User: The target is a DUF1456 family protein from Dyella, possibly just one domain of it. Where does my nanobody sit?

Target sequence: MNYRQPPLNRAVNPMKMNWLWRLTCEVGYVGVDDVLSALNEAGIRVSRERALGWFKSEGEDGYFPLTIAELEQNLRALQSVRSGSLHATLSGIAGK

Starting nanobody: QVQLVESGGGLVQAGGSLRLSCAASGFTSSIFVTHWYRQAPGKEREWVAAITSFTGITHYADSVKGRFTISRDNAKNTVYLQMNSLKPEDTAVYYCNVESGGLFRPPEQYWGQGTQVTVSA

The two are predicted to dock like this:
């Protein structure tokens, strides 16, 4: 198999970050309140207004562009919640 | 008090159009997907169409492609099914179904009461 493909475009389209975030949240069944709760558990305070803005597209009222650093921050916070929930289930402690 | 209220059903002649609405209220968790299902007398409930809440991706059963359009008004928390070129075989009770909650787990499904659509020859 021949994988001669053009080099990937290294420039990330900033308008696609919020789209990818929304898609990621749909895949994981993650709502805005889940994100806020996970961030709070990680000691990170984000306004509800900013978090809602991540679920908006450019041109919509209340849009806030999601940065790559915020994406990692959010996913690490959610991963920590998911790991804690799984651990509690395996230990026989009801997950919350 | 979670509620799904369907409306817009009725009697219409073949070739006609109807627009169904599903208004959601009282949900404390995010709605991720809204579906339309239908059930004709003596038949199993059949999936018709779906729309995702955050990305607006739509899917349709082959039997309705090109005739039905699902859409969402996020401000009103309402999903619509525009049904054009209706046929007698579209006669059924149409149900709204939403997937909500879950957080990394399969979400719960919620059903509306249904709205009757009758298509006369």

Advisor: CDR2 lies against the target's helix around R22 and E26, while CDR1 and CDR3 meet its Y29 and V30 loop. Every structure and effect here comes from prediction, with no binding measurements behind it. Numbering is sequential along each chain.

User: If we introduce F32->Y, F104->Q and R105->S, should we expect improvement?

Advisor: No, expect a decline. Binder F32 rests on target Y29 and V30, and F104 on V30, L78 and R82, while R105 makes little contact. The variant has no reliable pose, perhaps because polar replacements suit those greasy surfaces poorly. The start stays.

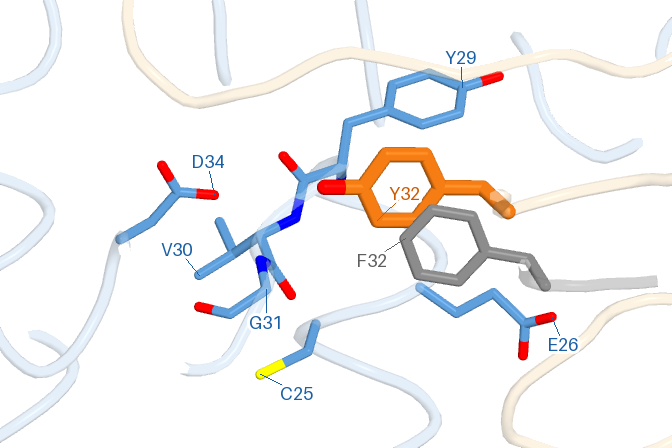
F32->Y near target Y29 and V30, with the old side chain gray, the new one orange and target residues blue. Here and below, any dashes link polar atoms that lie close in one sampled model; the text goes by what most predictions agree on, which may be fewer bonds.

User: What's the verdict on S100->A, L103->R and P107->R?

Advisor: Favourable: predicted binding improves. R103 keeps leucine's backbone bond to target Y29 and adds hydrogen bonds to G28 and D34, despite the like charge of target R82 nearby. R107 lies against Y29 as proline does, and position 100 has no steady contact. The pose shifts, bringing binder T52 to target E26 and moving F104's backbone bond from G28 to D34. The extra bonds may explain the gain, and this becomes the best design so far.

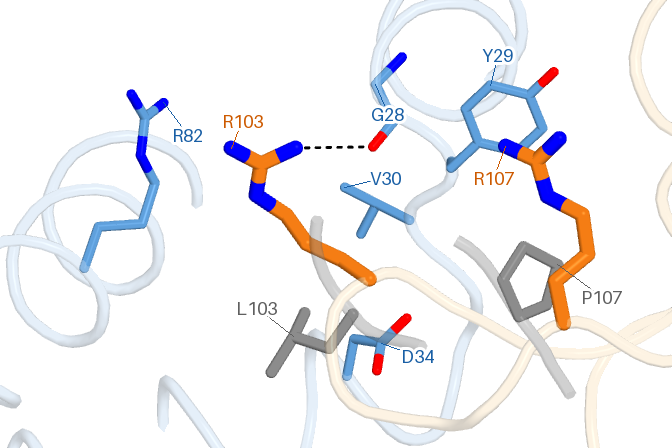
L103->R and P107->R with target G28, Y29, D34 and R82.

User: Does adding V33->G and E99->R tend to improve or spoil binding?

Advisor: It tends to improve it, by prediction, so both carry forward. Position 33 in CDR1 has no steady contact, and 99 in CDR3 only grazes target Y29, before and after. Binder F32 newly reaches target G31, but the contacts explain little.

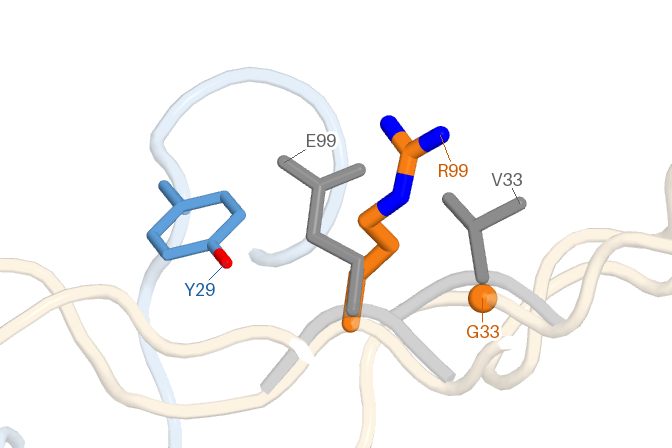
E99->R and V33->G with target Y29.

User: Is the T55->A, G101->Y variant a weaker or stronger partner?

Advisor: Much weaker, the prediction suggests. Binder T55 nestles against target R22, L23 and E26, bonding to E26 through both side chain and backbone. Alanine, lacking the hydroxyl, keeps only the backbone bond. Y101 reaches target F55 in a different pose. Neither swap is kept.

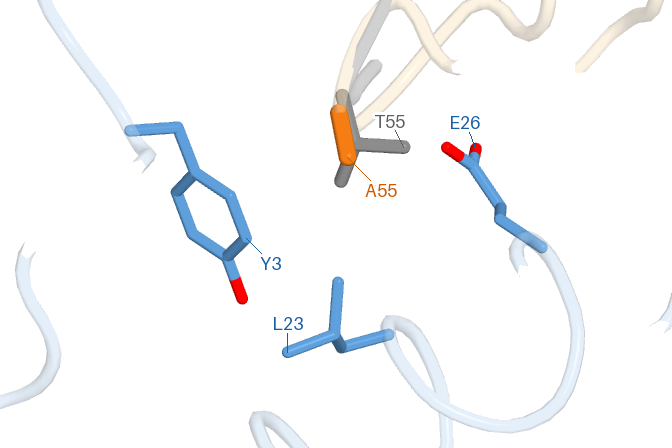
T55->A with target Y3, L23 and E26, the old binder laid onto the new pose.

User: What happens if we go with F104->M and R107->M?

Advisor: Predicted binding gets much weaker. Binder F104 packs against target D34 and V81, whereas methionine only brushes D34 and S37 and loses the backbone bond to D34. M107 still meets Y29. A flexible chain may fill the ring's place poorly, so we discard the pair.

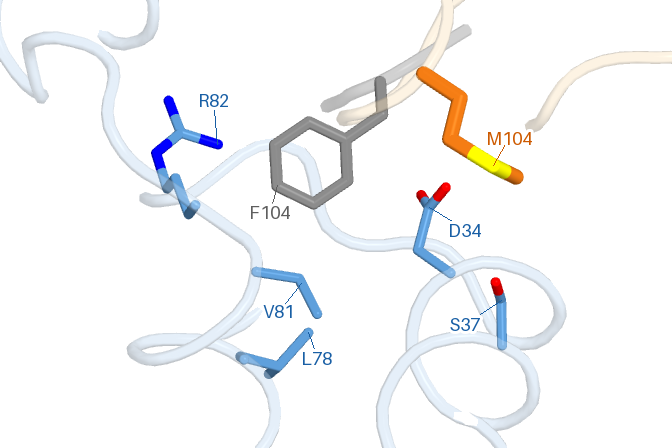
F104->M with target D34, S37, L78 and V81.

User: What happens to binding when the binder carries T55->Y and I57->K?

Advisor: It is expected to deteriorate sharply, and no dependable pose emerges. Tyrosine may be too large for threonine's niche beside target L23 and E26. I57 has no steady contact to lose, though lysine could still contribute. Both are dropped.

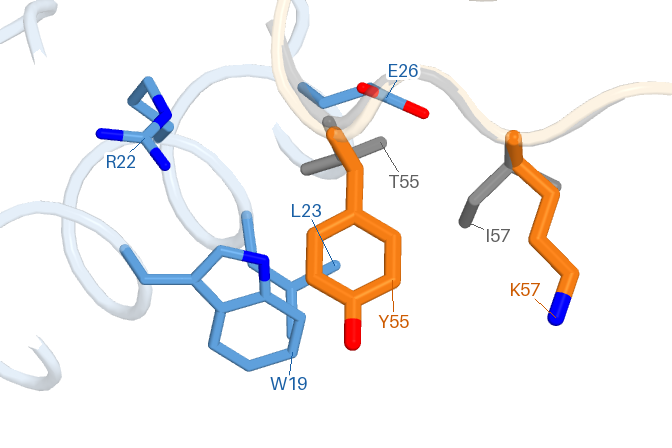
T55->Y and I57->K laid onto the earlier pose, with target W19, R22, L23 and E26.

User: Should we expect improvement from F54->L, R103->L and R107->P?

Advisor: No, expect a large decline. L54 touches the same target residues as phenylalanine: R22, C25, E26 and F55. The other swaps restore starting residues, and CDR3 reverts toward its old contacts, losing bonds from 103 to target G28 and from 103 and 104 to D34. That may be the cost, so the arginines and F54 stay.

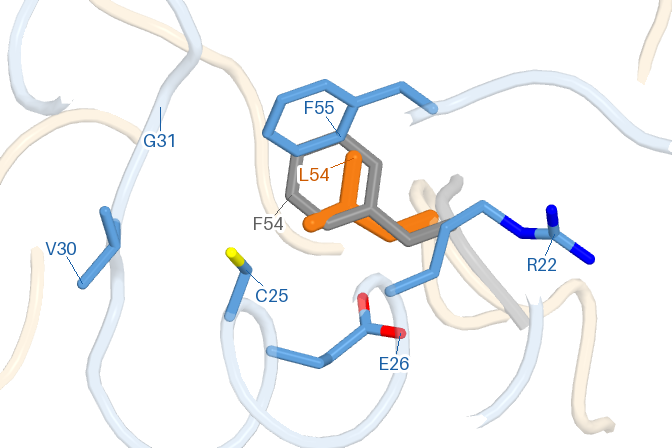
F54->L with target R22, C25, E26 and F55.

User: What's the verdict on G102->S and R103->K?

Advisor: Very unfavourable: predicted binding is far weaker, with no trustworthy pose. Lysine keeps the charge but may not reproduce arginine's bond to target G28's backbone. G102 hardly touches the target, yet could allow a turn that serine resists. Neither carries forward.

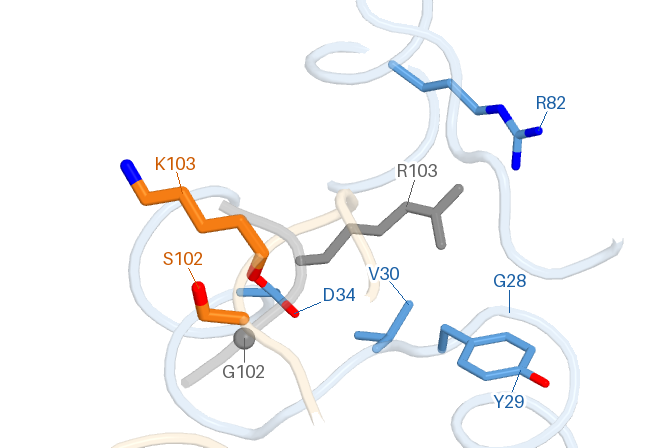
R103->K and G102->S with target G28, Y29 and D34.

User: Do T55->Y, G102->R and R103->E tend to improve or spoil binding?

Advisor: They are predicted to spoil it badly, leaving the pose uncertain. Glutamate would put negative charge near target D34, while the other swaps remove threonine's grip on E26 and glycine's flexibility. Any could be responsible, and all are rejected.

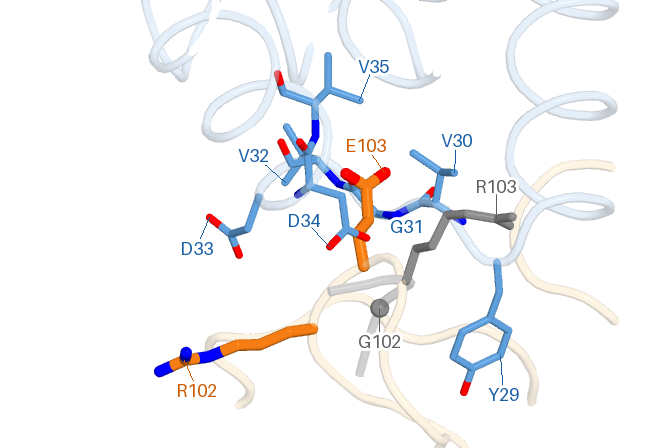
R103->E and G102->R laid onto the earlier pose, with target Y29, D33 and D34.

User: Is the S30->A, R107->Y variant weaker or stronger?

Advisor: Far weaker, as modelled, with no clear placement. Alanine cannot make the hydrogen bond from binder S30, in CDR1, to target V32's backbone. Tyrosine might seem suited to replacing arginine against Y29, but its effect is not separable. The best design so far stands.

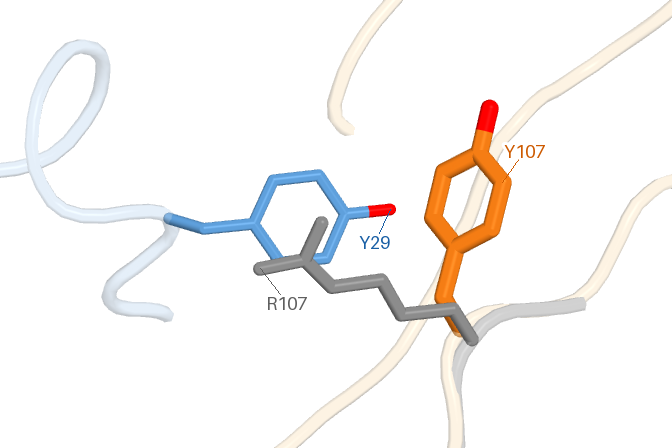
R107->Y laid onto the earlier pose, with target Y29.

User: What if we go with T28->N, T52->E and F104->I?

Advisor: Computed binding gets much weaker, and no convincing pose remains. Binder T52 hydrogen-bonds to target E26, which would probably repel a glutamate. Isoleucine removes the ring beside target V81, while T28 only skims D33. We set this variant aside.

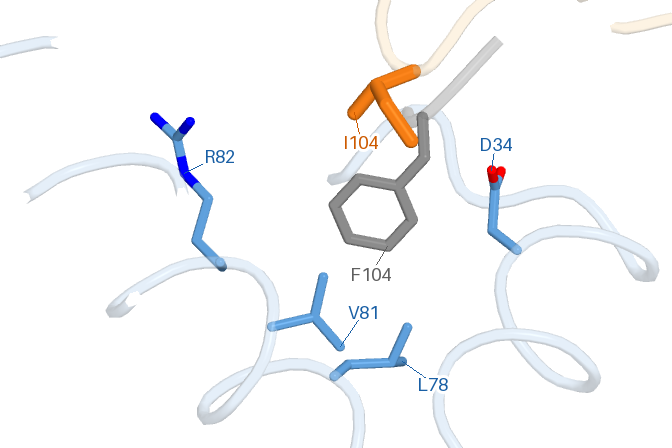
F104->I laid onto the earlier pose, with target D34, L78 and V81.

User: What happens when the binder carries S30->T, F54->G and R105->F?

Advisor: Binding is expected to deteriorate greatly, without a reliable pose. Glycine removes the ring lying across target R22, C25, E26 and F55, a plausible cause. Threonine adds bulk beside target V32, and phenylalanine removes a positive charge near D33 and D34. None is kept.

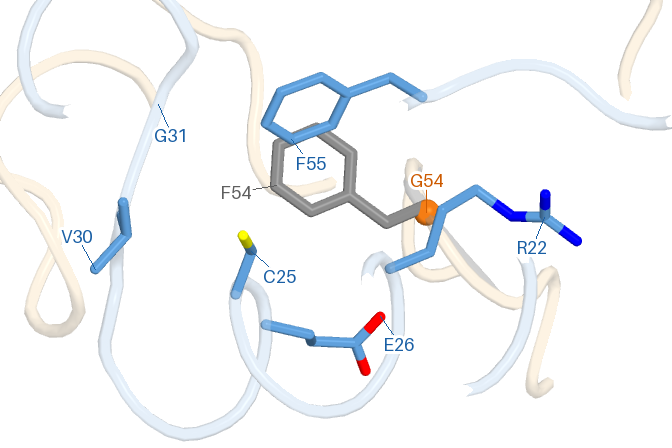
F54->G with target R22, C25, E26 and F55.

User: Should we expect improvement from F32->L, T52->V and R103->Y?

Advisor: No, expect a steep decline and no settled pose. Leucine shrinks the ring covering target Y29 through G31, valine lacks the hydroxyl that bonds to E26, and tyrosine replaces the arginine reaching G28. The blame cannot be divided, and all are dropped.

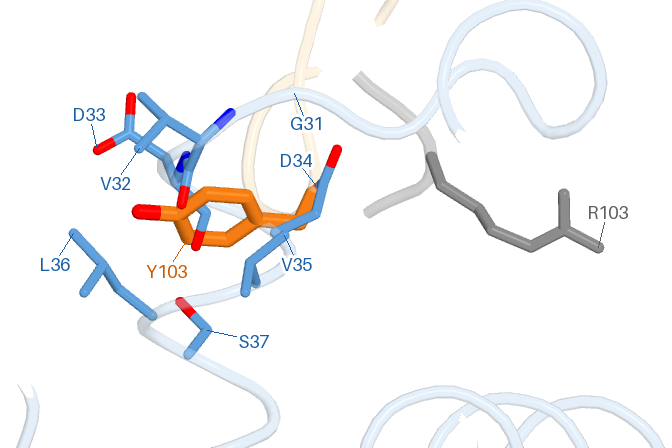
R103->Y with target G31, D33 and D34.

User: What's the verdict on S30->T and G102->D?

Advisor: Strongly unfavourable in the prediction, with the pose unresolved. Threonine retains a hydroxyl but may crowd target V32, and aspartate could stiffen CDR3 or repel target D34. Serine and glycine stay.

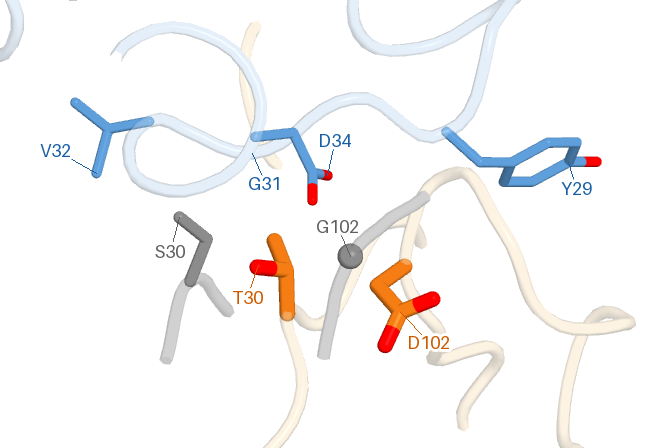
S30->T and G102->D with target Y29, V32 and D34.

User: Do T28->N and T52->G tend to improve or spoil binding?

Advisor: They tend to improve predicted binding, giving a new best design so far. N28, like threonine, only skims target D33, and G52 gives up the hydrogen bond to E26. However, binder S53's backbone now bonds to E26, I57 reaches target W19, and R105 forms a salt bridge with D33, although T55 leaves R22. Removing a side chain may let CDR2 settle better, but neither swap is tested alone.

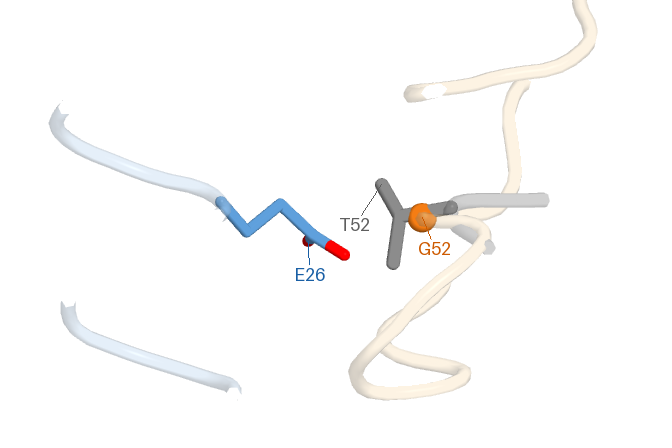
T52->G with target E26.

User: Is the G52->K, F104->V variant weaker or stronger?

Advisor: Much weaker, by prediction. K52 lies against target E26 but forms no salt bridge. V104 keeps D34 yet loses L78 and V81, probably being too short, and R103's bonds to target G28 and Y29 vanish. Both swaps are discarded.

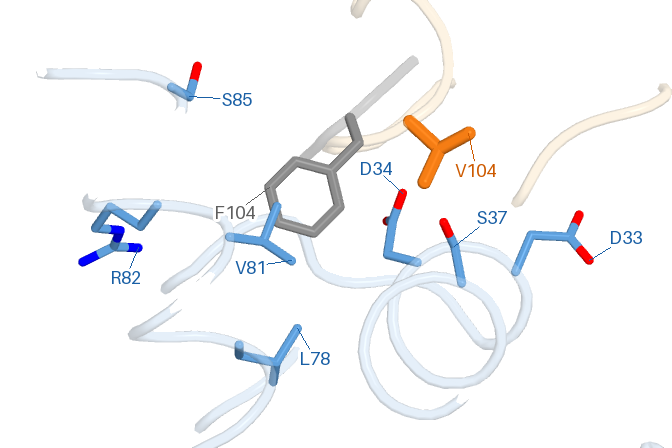
F104->V with target D34, L78 and V81.

User: Which design is best overall?

Advisor: The one carrying T28->N, V33->G, T52->G, E99->R, S100->A, L103->R and P107->R. It is predicted to bind far better than the start, with a confident interface.

Its sequence: QVQLVESGGGLVQAGGSLRLSCAASGFNSSIFGTHWYRQAPGKEREWVAAIGSFTGITHYADSVKGRFTISRDNAKNTVYLQMNSLKPEDTAVYYCNVRAGGRFRPREQYWGQGTQVTVSA

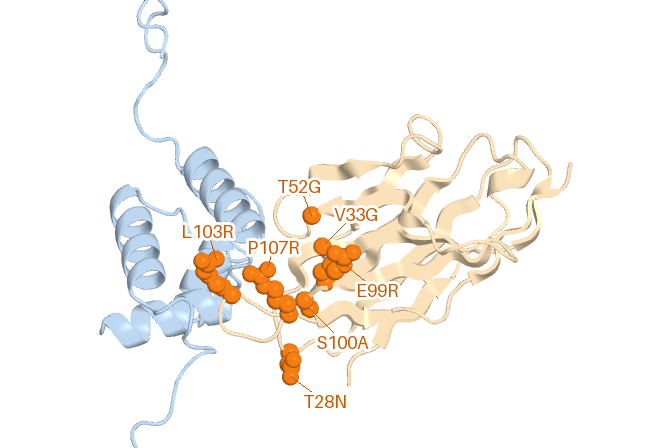
The final complex, target pale blue and binder pale orange, with side chains that differ from the start as orange spheres.

User: What does this target want from a binder?

Advisor: The predictions favor phenylalanines at binder 32, 54 and 104, covering the target's Y29 loop, R22 helix and L78/V81 patch respectively. They favor small hydroxyl side chains at 30 and 55, bonding to target V32's backbone and E26, and glycine at 52 and 102. In CDR3, they favor arginines: 103 bonding to target G28, 105 pairing with D33, and 107 resting on Y29.

They disfavor losing those rings, adding bulk at 52, 55 or 102, and placing acids near target E26 or D34. Since every variant combines swaps, each single-position preference remains an inference.